Interviewer: This site mixes exposed aromatic and aliphatic side chains with charges of both signs, so a binder must cover greasy surface without burying charges unpaired. The target is a bacterial nucleotidyl transferase of the AbiEii/AbiGii toxin family.

Target sequence: MLVMTADDMFAHKLTALYERFGKTNRDIYDVWFFLKNRFPINKAIVEQRSGMDFNDFAERCIQRLETVNNRKILDGIGDLLTASQRDWAKVNLRDETIALLKLRL

Starting minibinder, 78 residues: MQKEELKKFAAKLAKEVKKESEDEQVQHAGITLYFMFSDDEDYEEGIAMFEFFAEEIASQSPKAKKIAEKIYKKIKEN

Predicted starting complex, target first:
């Protein structure tokens, strides 16, 4: 049975962030988590799924992330966060995800 | 059907870790596990996430260990 590796898992989550952007903020949180924990990313999977170079795809993800309204970023994700984590996310989740993703270019 | 049970146990696990852990990284891991099991498109990612963090999450309390064992059994039944 195939076992998904961490770098494959991250590649799939980054692709999902782009492909289903706007449907849920959970993908933003998941990608942030992988970036924060320094998970490697299987760039070949990203390129295969997107049809473009990894850096070009990541930049498209960044462009979409820049459209996120911080006041609404907790929609669908706030239930399990502490008050401190919710306060942090409303200010920082979007921008930290963008900054961390830029470091992977 | 099994995915709904995994979502339920993952929610319980995330709540237990939120209550008992002082490690924010582990708290975030529990949250992302719940999110992945909450979407059918993320099932394989949820399995991988659980396998990667299971030991660290289970170590947070005896109750977290019991919940993690239930998740593990459900994954193996699939």
């Amino acid at each position: 049975m195939l076992v998904m590796t961490a770098d494959d898992m991250f590649a799939h989550k980054l692709t999902a962030l782009y492909e289903r952007f706007g449907k849920t903020n959970r993908d933003i949180y998941d990608v942030w988590f992988f970036l924060k924990n320094r998970f490697p990313i299987n760039k070949a999977i990203v390129e295969q799924r997107s049809g473009m170079d990894f850096n070009d795809f990541a930049e498209r993800c960044i462009q979409r992330l820049e459209t996120v309204n911080n006041r609404k970023i907790l929609d669908g994700i706030g239930d399990l966060l502490t008050a401190s984590q919710r306060d942090w996310a409303k200010v920082n989740l979007r921008d930290e995800t963008i900054a961390l993703l830029k470091l992977r270019l | 059907m099994q995915k709904e049970e995994l979502k339920k146990f993952a929610a319980k696990l995330a709540k237990e870790v939120k209550k008992e852990s002082e490690d924010e990284q582990v708290q975030h891991a529990g949250i992302t596990l719940y999110f992945m099991f909450s979407d059918d498109e993320d099932y394989e990612e949820g399995i991988a996430m659980f396998e990667f963090f299971a030991e660290e999450i289970a170590s947070q309390s005896p109750k977290a260990k019991k919940i993690a064992e239930k998740i593990y059994k459900k994954i193996k039944e699939n």

Designer: None of these binders has been made or assayed; structures and outcomes alike are computed. Each variant builds on the baseline, the best design so far, and is compared with it.

Interviewer: Binder Q25 hydrogen-bonds to target N37, A29 touches target F33, and E45 lies against target M4, M9, H12 and K13. Which way would Q25F+A29T+E45M move binding?

Designer: Downward, by prediction. F25 reaches target F33 but forfeits the hydrogen bond, and M45 leaves target H12 and K13. Either loss could matter.

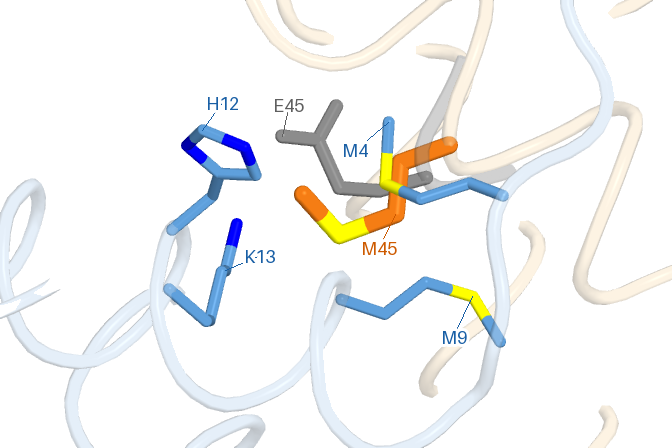
E45M beside target M4, M9, H12 and K13, with the old side chain gray, the new orange and target residues blue. These views use one predicted model apiece and draw its polar contacts as dashes; the description keeps to bonds found in a majority of the models.

Interviewer: Binder I31 rests on target Y29 and L80, and A48 on target M4. Does I31V+E45M+A48H bind better or worse?

Designer: Worse; predicted binding drops. V31 and H48 keep those partners while M45 loses target M4, but no swap is isolated.

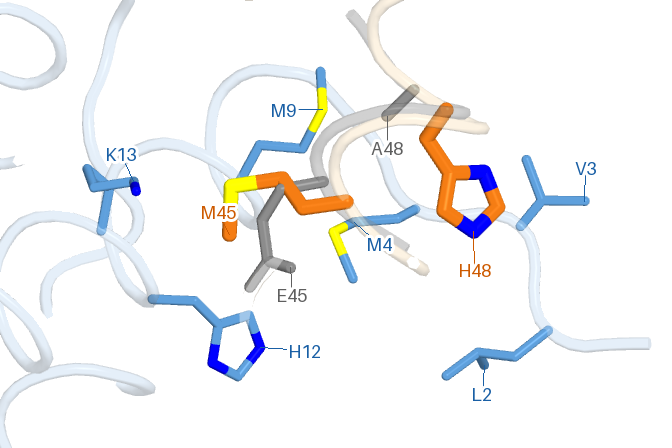
E45M and A48H near target M4, M9, H12 and K13.

Interviewer: Does A29T+I31V, at those same contacts, compromise recognition?

Designer: Yes, in the model. Both keep their partners and V31 adds target L81, so contacts don't explain it.

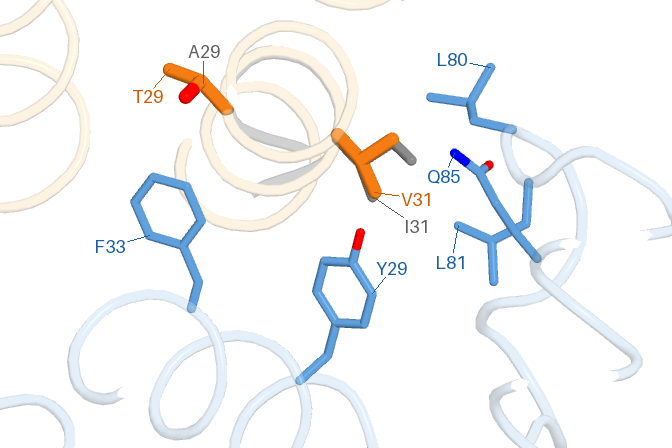
I31V and A29T near target Y29, F33, L80 and L81.

Interviewer: Binder A11 has no steady partner, T32 meets target Y29, D30 and F33, and E51 grazes target V3. Where does A11K+T32V+E51Y take binding?

Designer: Upward, as computed, making this the baseline. K11 forms a salt bridge with target D79, V32 keeps threonine's neighbors, and Y51 settles on target V3. Charge pairing and extra nonpolar burial may both contribute.

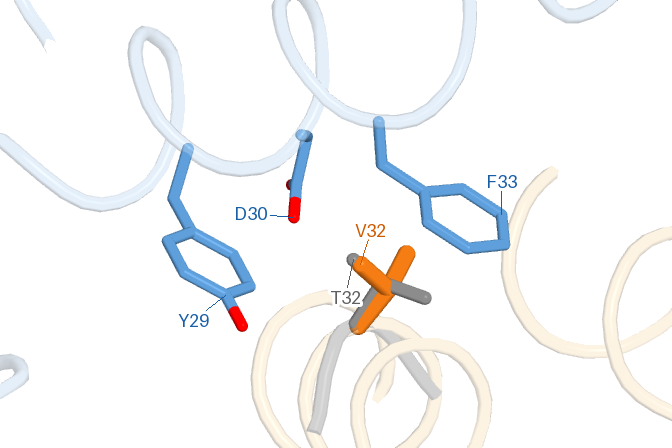
T32V among target Y29, D30 and F33.

Interviewer: Binder F53 sits against target F33 and F39, with E45 still by target M9. Is E45H+F53I better or worse?

Designer: Worse, by prediction. H45 keeps its neighbors, but I53 loses steady contact, suggesting that the aromatic ring's reach matters.

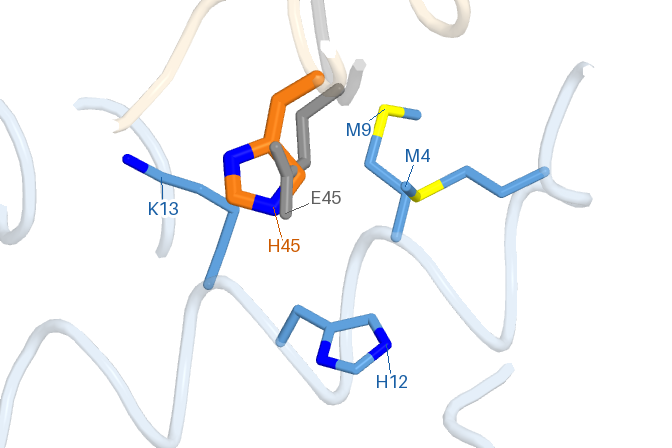
E45H beside target M4, M9, H12 and K13.

Interviewer: Binder E41 pairs with target R20, E44 brushes target M4, and M49 covers target F33 and F34. Does E41D+E44S+M49A hurt recognition?

Designer: Yes, modelled recognition suffers. D41 loses the salt bridge and A49 leaves both rings; both side chains are probably too short.

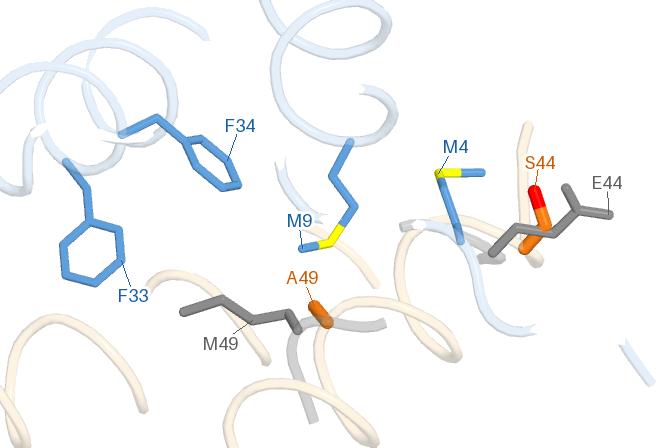
M49A and E44S near target M4, M9, F33 and F34.

Interviewer: Binder K18 hydrogen-bonds to the target's L80 and L81 backbone, A29 touches target F33, and F52 target F39. Which direction for K18S+A29E+F52E?

Designer: Predicted binding rises, and all three carry forward. S18 only grazes target L80, E29 stays on target F33, and E52 disengages. Binder Q25 gains a hydrogen bond to target K36, though the contacts hardly explain the improvement.

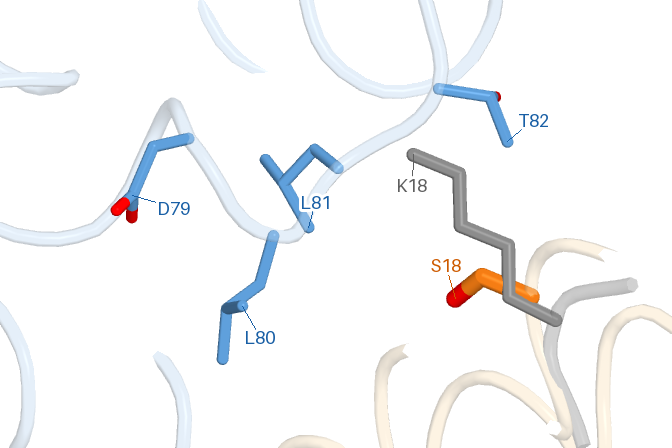
K18S beside target D79, L80, L81 and T82.

Interviewer: Binder F35 lies against target R26, Y29 and I77, and D39 pairs with target R20. Would F35N+D39E bind better or worse?

Designer: Better in the model, so it becomes the baseline. N35 hydrogen-bonds to target D30, while E39 bridges to target K23 and R26. An amide and a longer acid plausibly suit this charged patch.

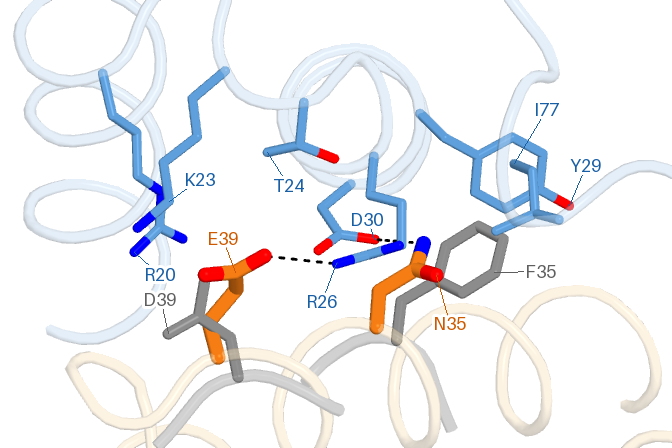
F35N and D39E near target R20, K23, R26 and D30.

Interviewer: Binder Q25 hydrogen-bonds to target K36 and N37, and A48 nestles against target M4 and M9. Does Q25F+A48D compromise recognition?

Designer: Yes, severely, by prediction. F25 trades hydrogen bonds for aromatic contacts, and D48 scarcely reaches target M9. A carboxylate probably fits poorly among methionines.

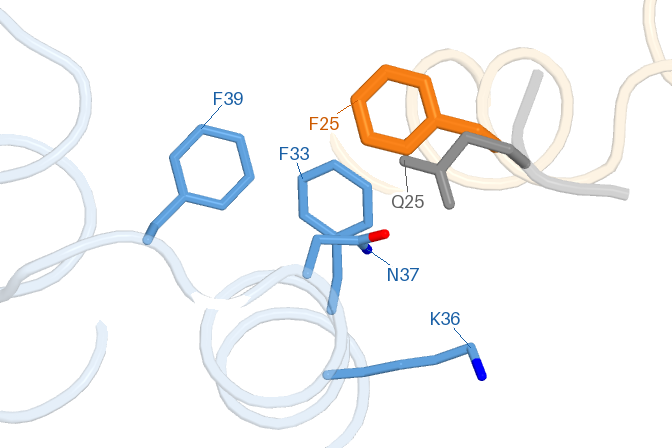
Q25F beside target F33, K36, N37 and F39.

Interviewer: Binder E29 touches target F33, I31 meets target Y29, L80 and L81, and Y43 has no steady partner. Which way does E29T+I31V+Y43F go?

Designer: Computed binding falls. V31 exchanges both target leucines for I77, a possible cost, while T29 stays on target F33.

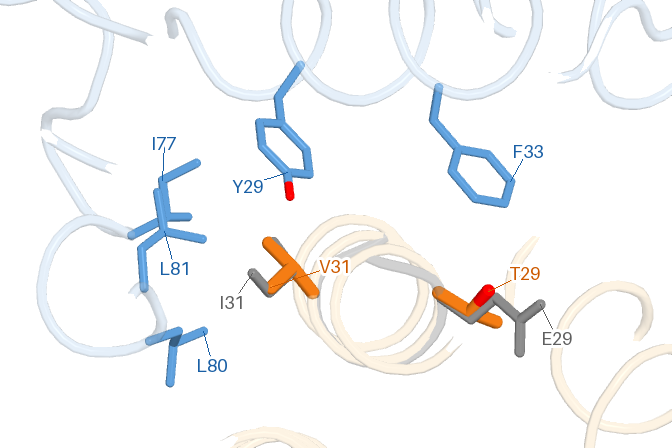
I31V and E29T near target Y29, F33, I77, L80 and L81.

Interviewer: Binder H28 hydrogen-bonds to target Y29 and leans on target W32 and F33; A48 adjoins the methionines. Is H28N+A48D better or worse?

Designer: Far worse, as predicted. N28 preserves histidine's contacts, while D48 shifts from target M4 toward T5 and binder Y51 loses target V3. Suspicion again falls on the aspartate.

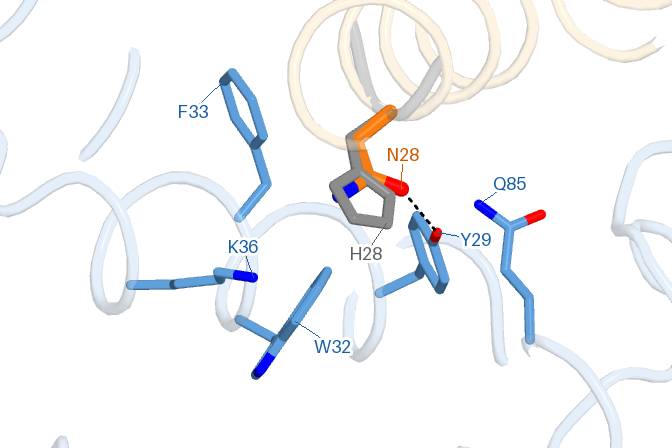
H28N beside target Y29, W32 and F33.

Interviewer: Binder E45 now touches target M4, M9 and H12, with I31 and Y43 as before. Does I31V+Y43F+E45M impair recognition?

Designer: No, it is predicted to be about the same, and the baseline stays. V31 again loses the target leucines, but M45 adds target K13 and binder K15 pairs with target D79, perhaps compensating.

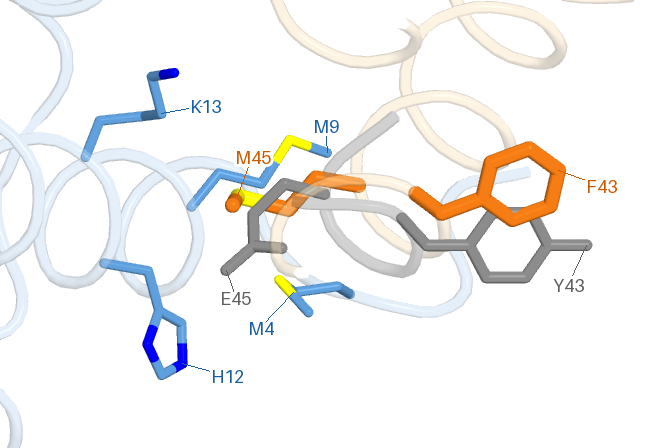
E45M and Y43F with target M4, M9, H12 and K13.

Interviewer: Binder Y34 covers target I77 and L80; D42 bridges target K13 and R20, close to target D27. Where does Y34I+D42Y send binding?

Designer: Sharply downward in the model. Y42 touches target A16 and R20 without salt bridges, I34 loses target I77, and the binder's first helix loosens from target L80. Both charge pairing and burial seem to suffer.

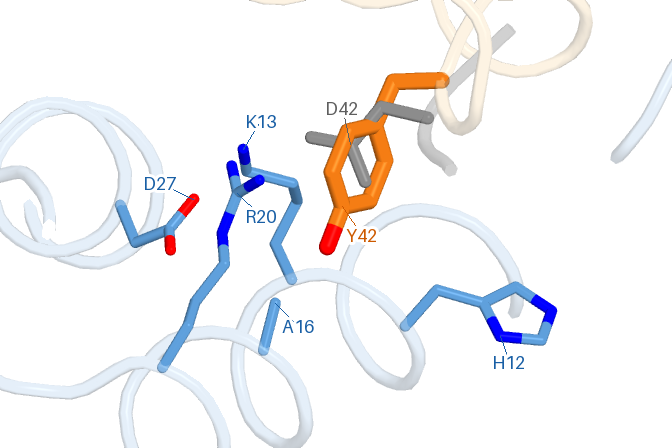
D42Y near target K13, A16, R20 and D27.

Interviewer: Binder A14 touches target L80, and N35 hydrogen-bonds to target D30. Better or worse with A14L+N35D?

Designer: Much worse for predicted binding. D35 puts a negative charge beside target D30, likely repelling it. L14 keeps target L80 but may crowd out binder K11 and K15, which lose their contacts.

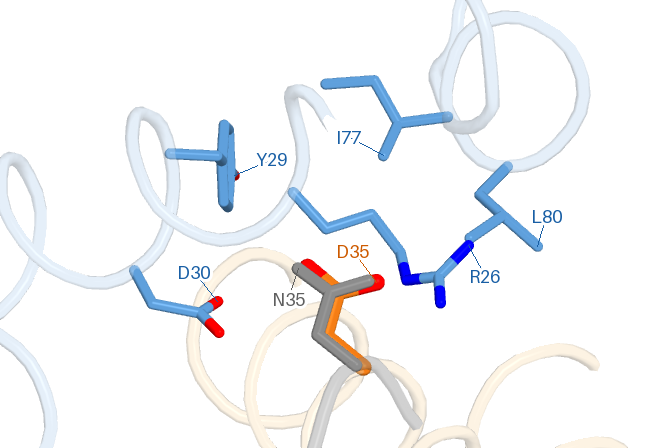
N35D beside target R26, Y29 and D30.

Interviewer: Binder Q25 has its hydrogen bonds, and K73 has no steady partner. Does Q25F+K73E compromise recognition?

Designer: Yes, by prediction. E73 stays uninvolved, while F25 touches target F33 and N37 without hydrogen bonds and binder F53 loses target F33. Position 25 seems the likelier cause in this combination.

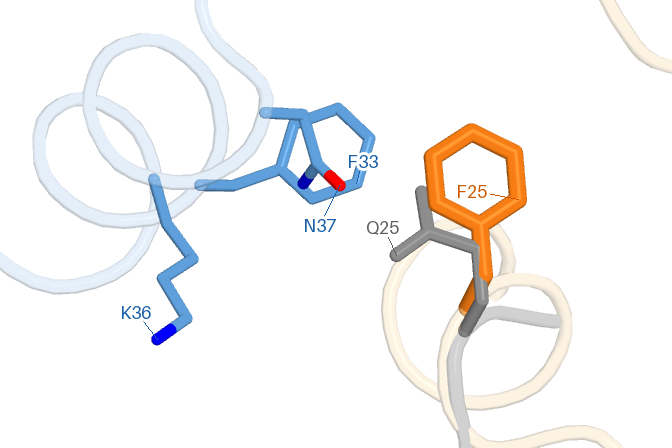
Q25F near target F33, K36 and N37.

Interviewer: Binder E29 rests on target F33, and loop residue E41 pairs with target R20. Which way does E29Q+E41P move binding?

Designer: Steeply downward, as computed, with no reliable placement of the binder. Proline removes a charge and might distort the loop, but that is conjecture.

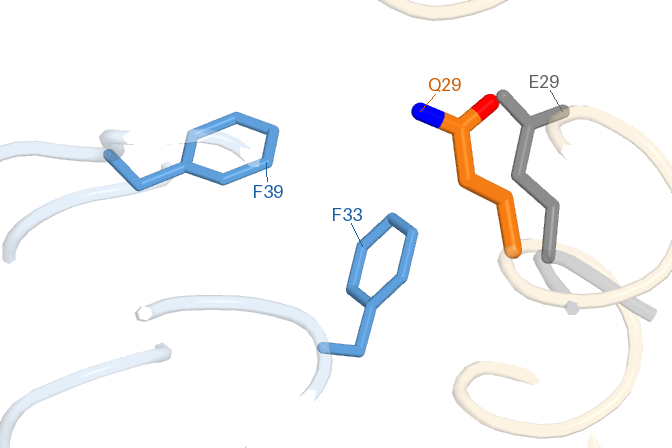
E29Q with target F33 and F39.

Interviewer: Binder F37 has no steady partner, while Q25 and I31 have their usual ones. Is Q25F+I31V+F37L better or worse?

Designer: Worse; expected binding drops. L37 stays uninvolved, F25 gives up the hydrogen bonds, and V31 loses target L81. Binder Y51 and F53 also shed contacts, so the cost may be distributed.

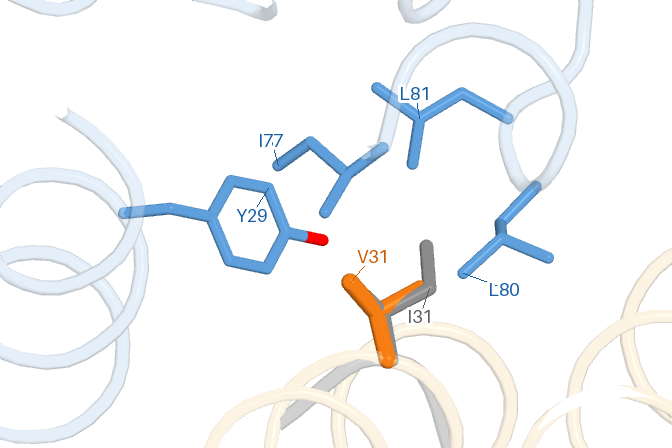
I31V among target Y29, I77, L80 and L81.

Interviewer: Binder Q25 bonds to target K36 and N37, while H28 and E29 flank target F33. Does Q25F+H28N+E29T harm recognition?

Designer: No, modelled recognition is about unchanged, and the baseline stands. N28 keeps its bond to target Y29, F25 reaches target F33 and F39, and T29 nearly disengages. Losing glutamine's bonds can evidently be tolerated, though the contacts don't show why.

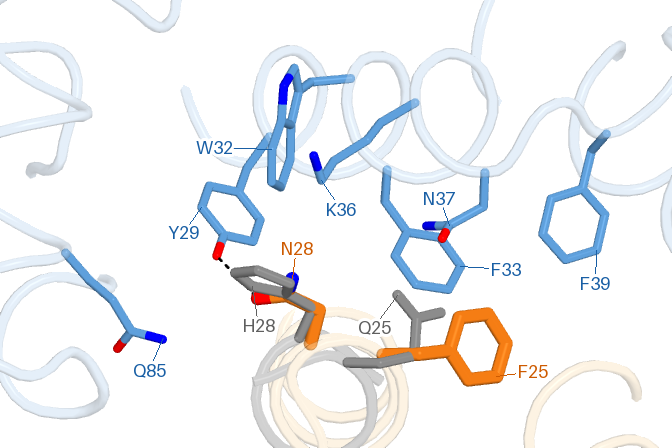
H28N and Q25F near target Y29, W32, F33, N37 and F39.

Interviewer: Binder H28 and I31 both meet target Y29, and Y51 covers target V3. Which direction for H28A+I31W+Y51R?

Designer: Predicted binding plunges, and no trustworthy arrangement emerges. Alanine cannot supply histidine's hydrogen bond and tryptophan may be too bulky, but the swaps can't be separated.

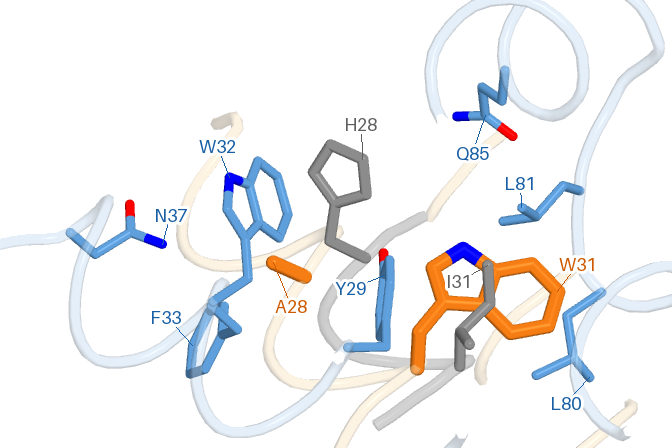
I31W and H28A with target Y29, W32, F33 and L80.

Interviewer: Which design comes out best overall?

Designer: The one carrying A11K+K18S+A29E+T32V+F35N+D39E+E51Y+F52E. It is predicted to bind far better than the start, with a confidently modelled interface.

Its sequence: MQKEELKKFAKKLAKEVSKESEDEQVQHEGIVLYNMFSEDEDYEEGIAMFYEFAEEIASQSPKAKKIAEKIYKKIKEN

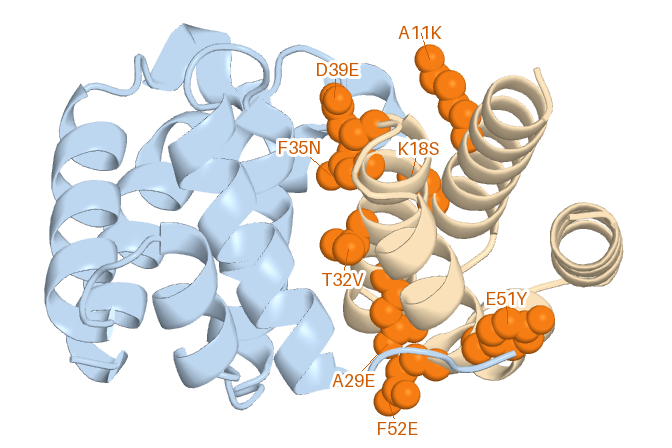
The final complex, with the target pale blue, the binder pale orange and side chains changed from the start as orange spheres.

Interviewer: What does this target want from a binder?

Designer: The predictions favor a largely nonpolar core: binder I31, V32 and Y34 over the target's Y29, F33 and L80 region, and long or aromatic side chains at binder 49 and 53 against target F33. Small A48 and aromatic Y51 suit the target's greasy N-terminal stretch.

Around that core, they favor hydrogen-bonding side chains at binder 25 and 28, a neutral amide at 35 facing target D30, and lysine at 11 facing target D79. Acids at binder 39, 41 and 42 meet the target's K13, R20, K23 and R26.

They disfavor aspartate at binder 35 or 48, stripping the loop's acids, shortening 49 or 53, and usually phenylalanine at 25 or valine at 31. Since every swap comes with others, each preference remains an inference.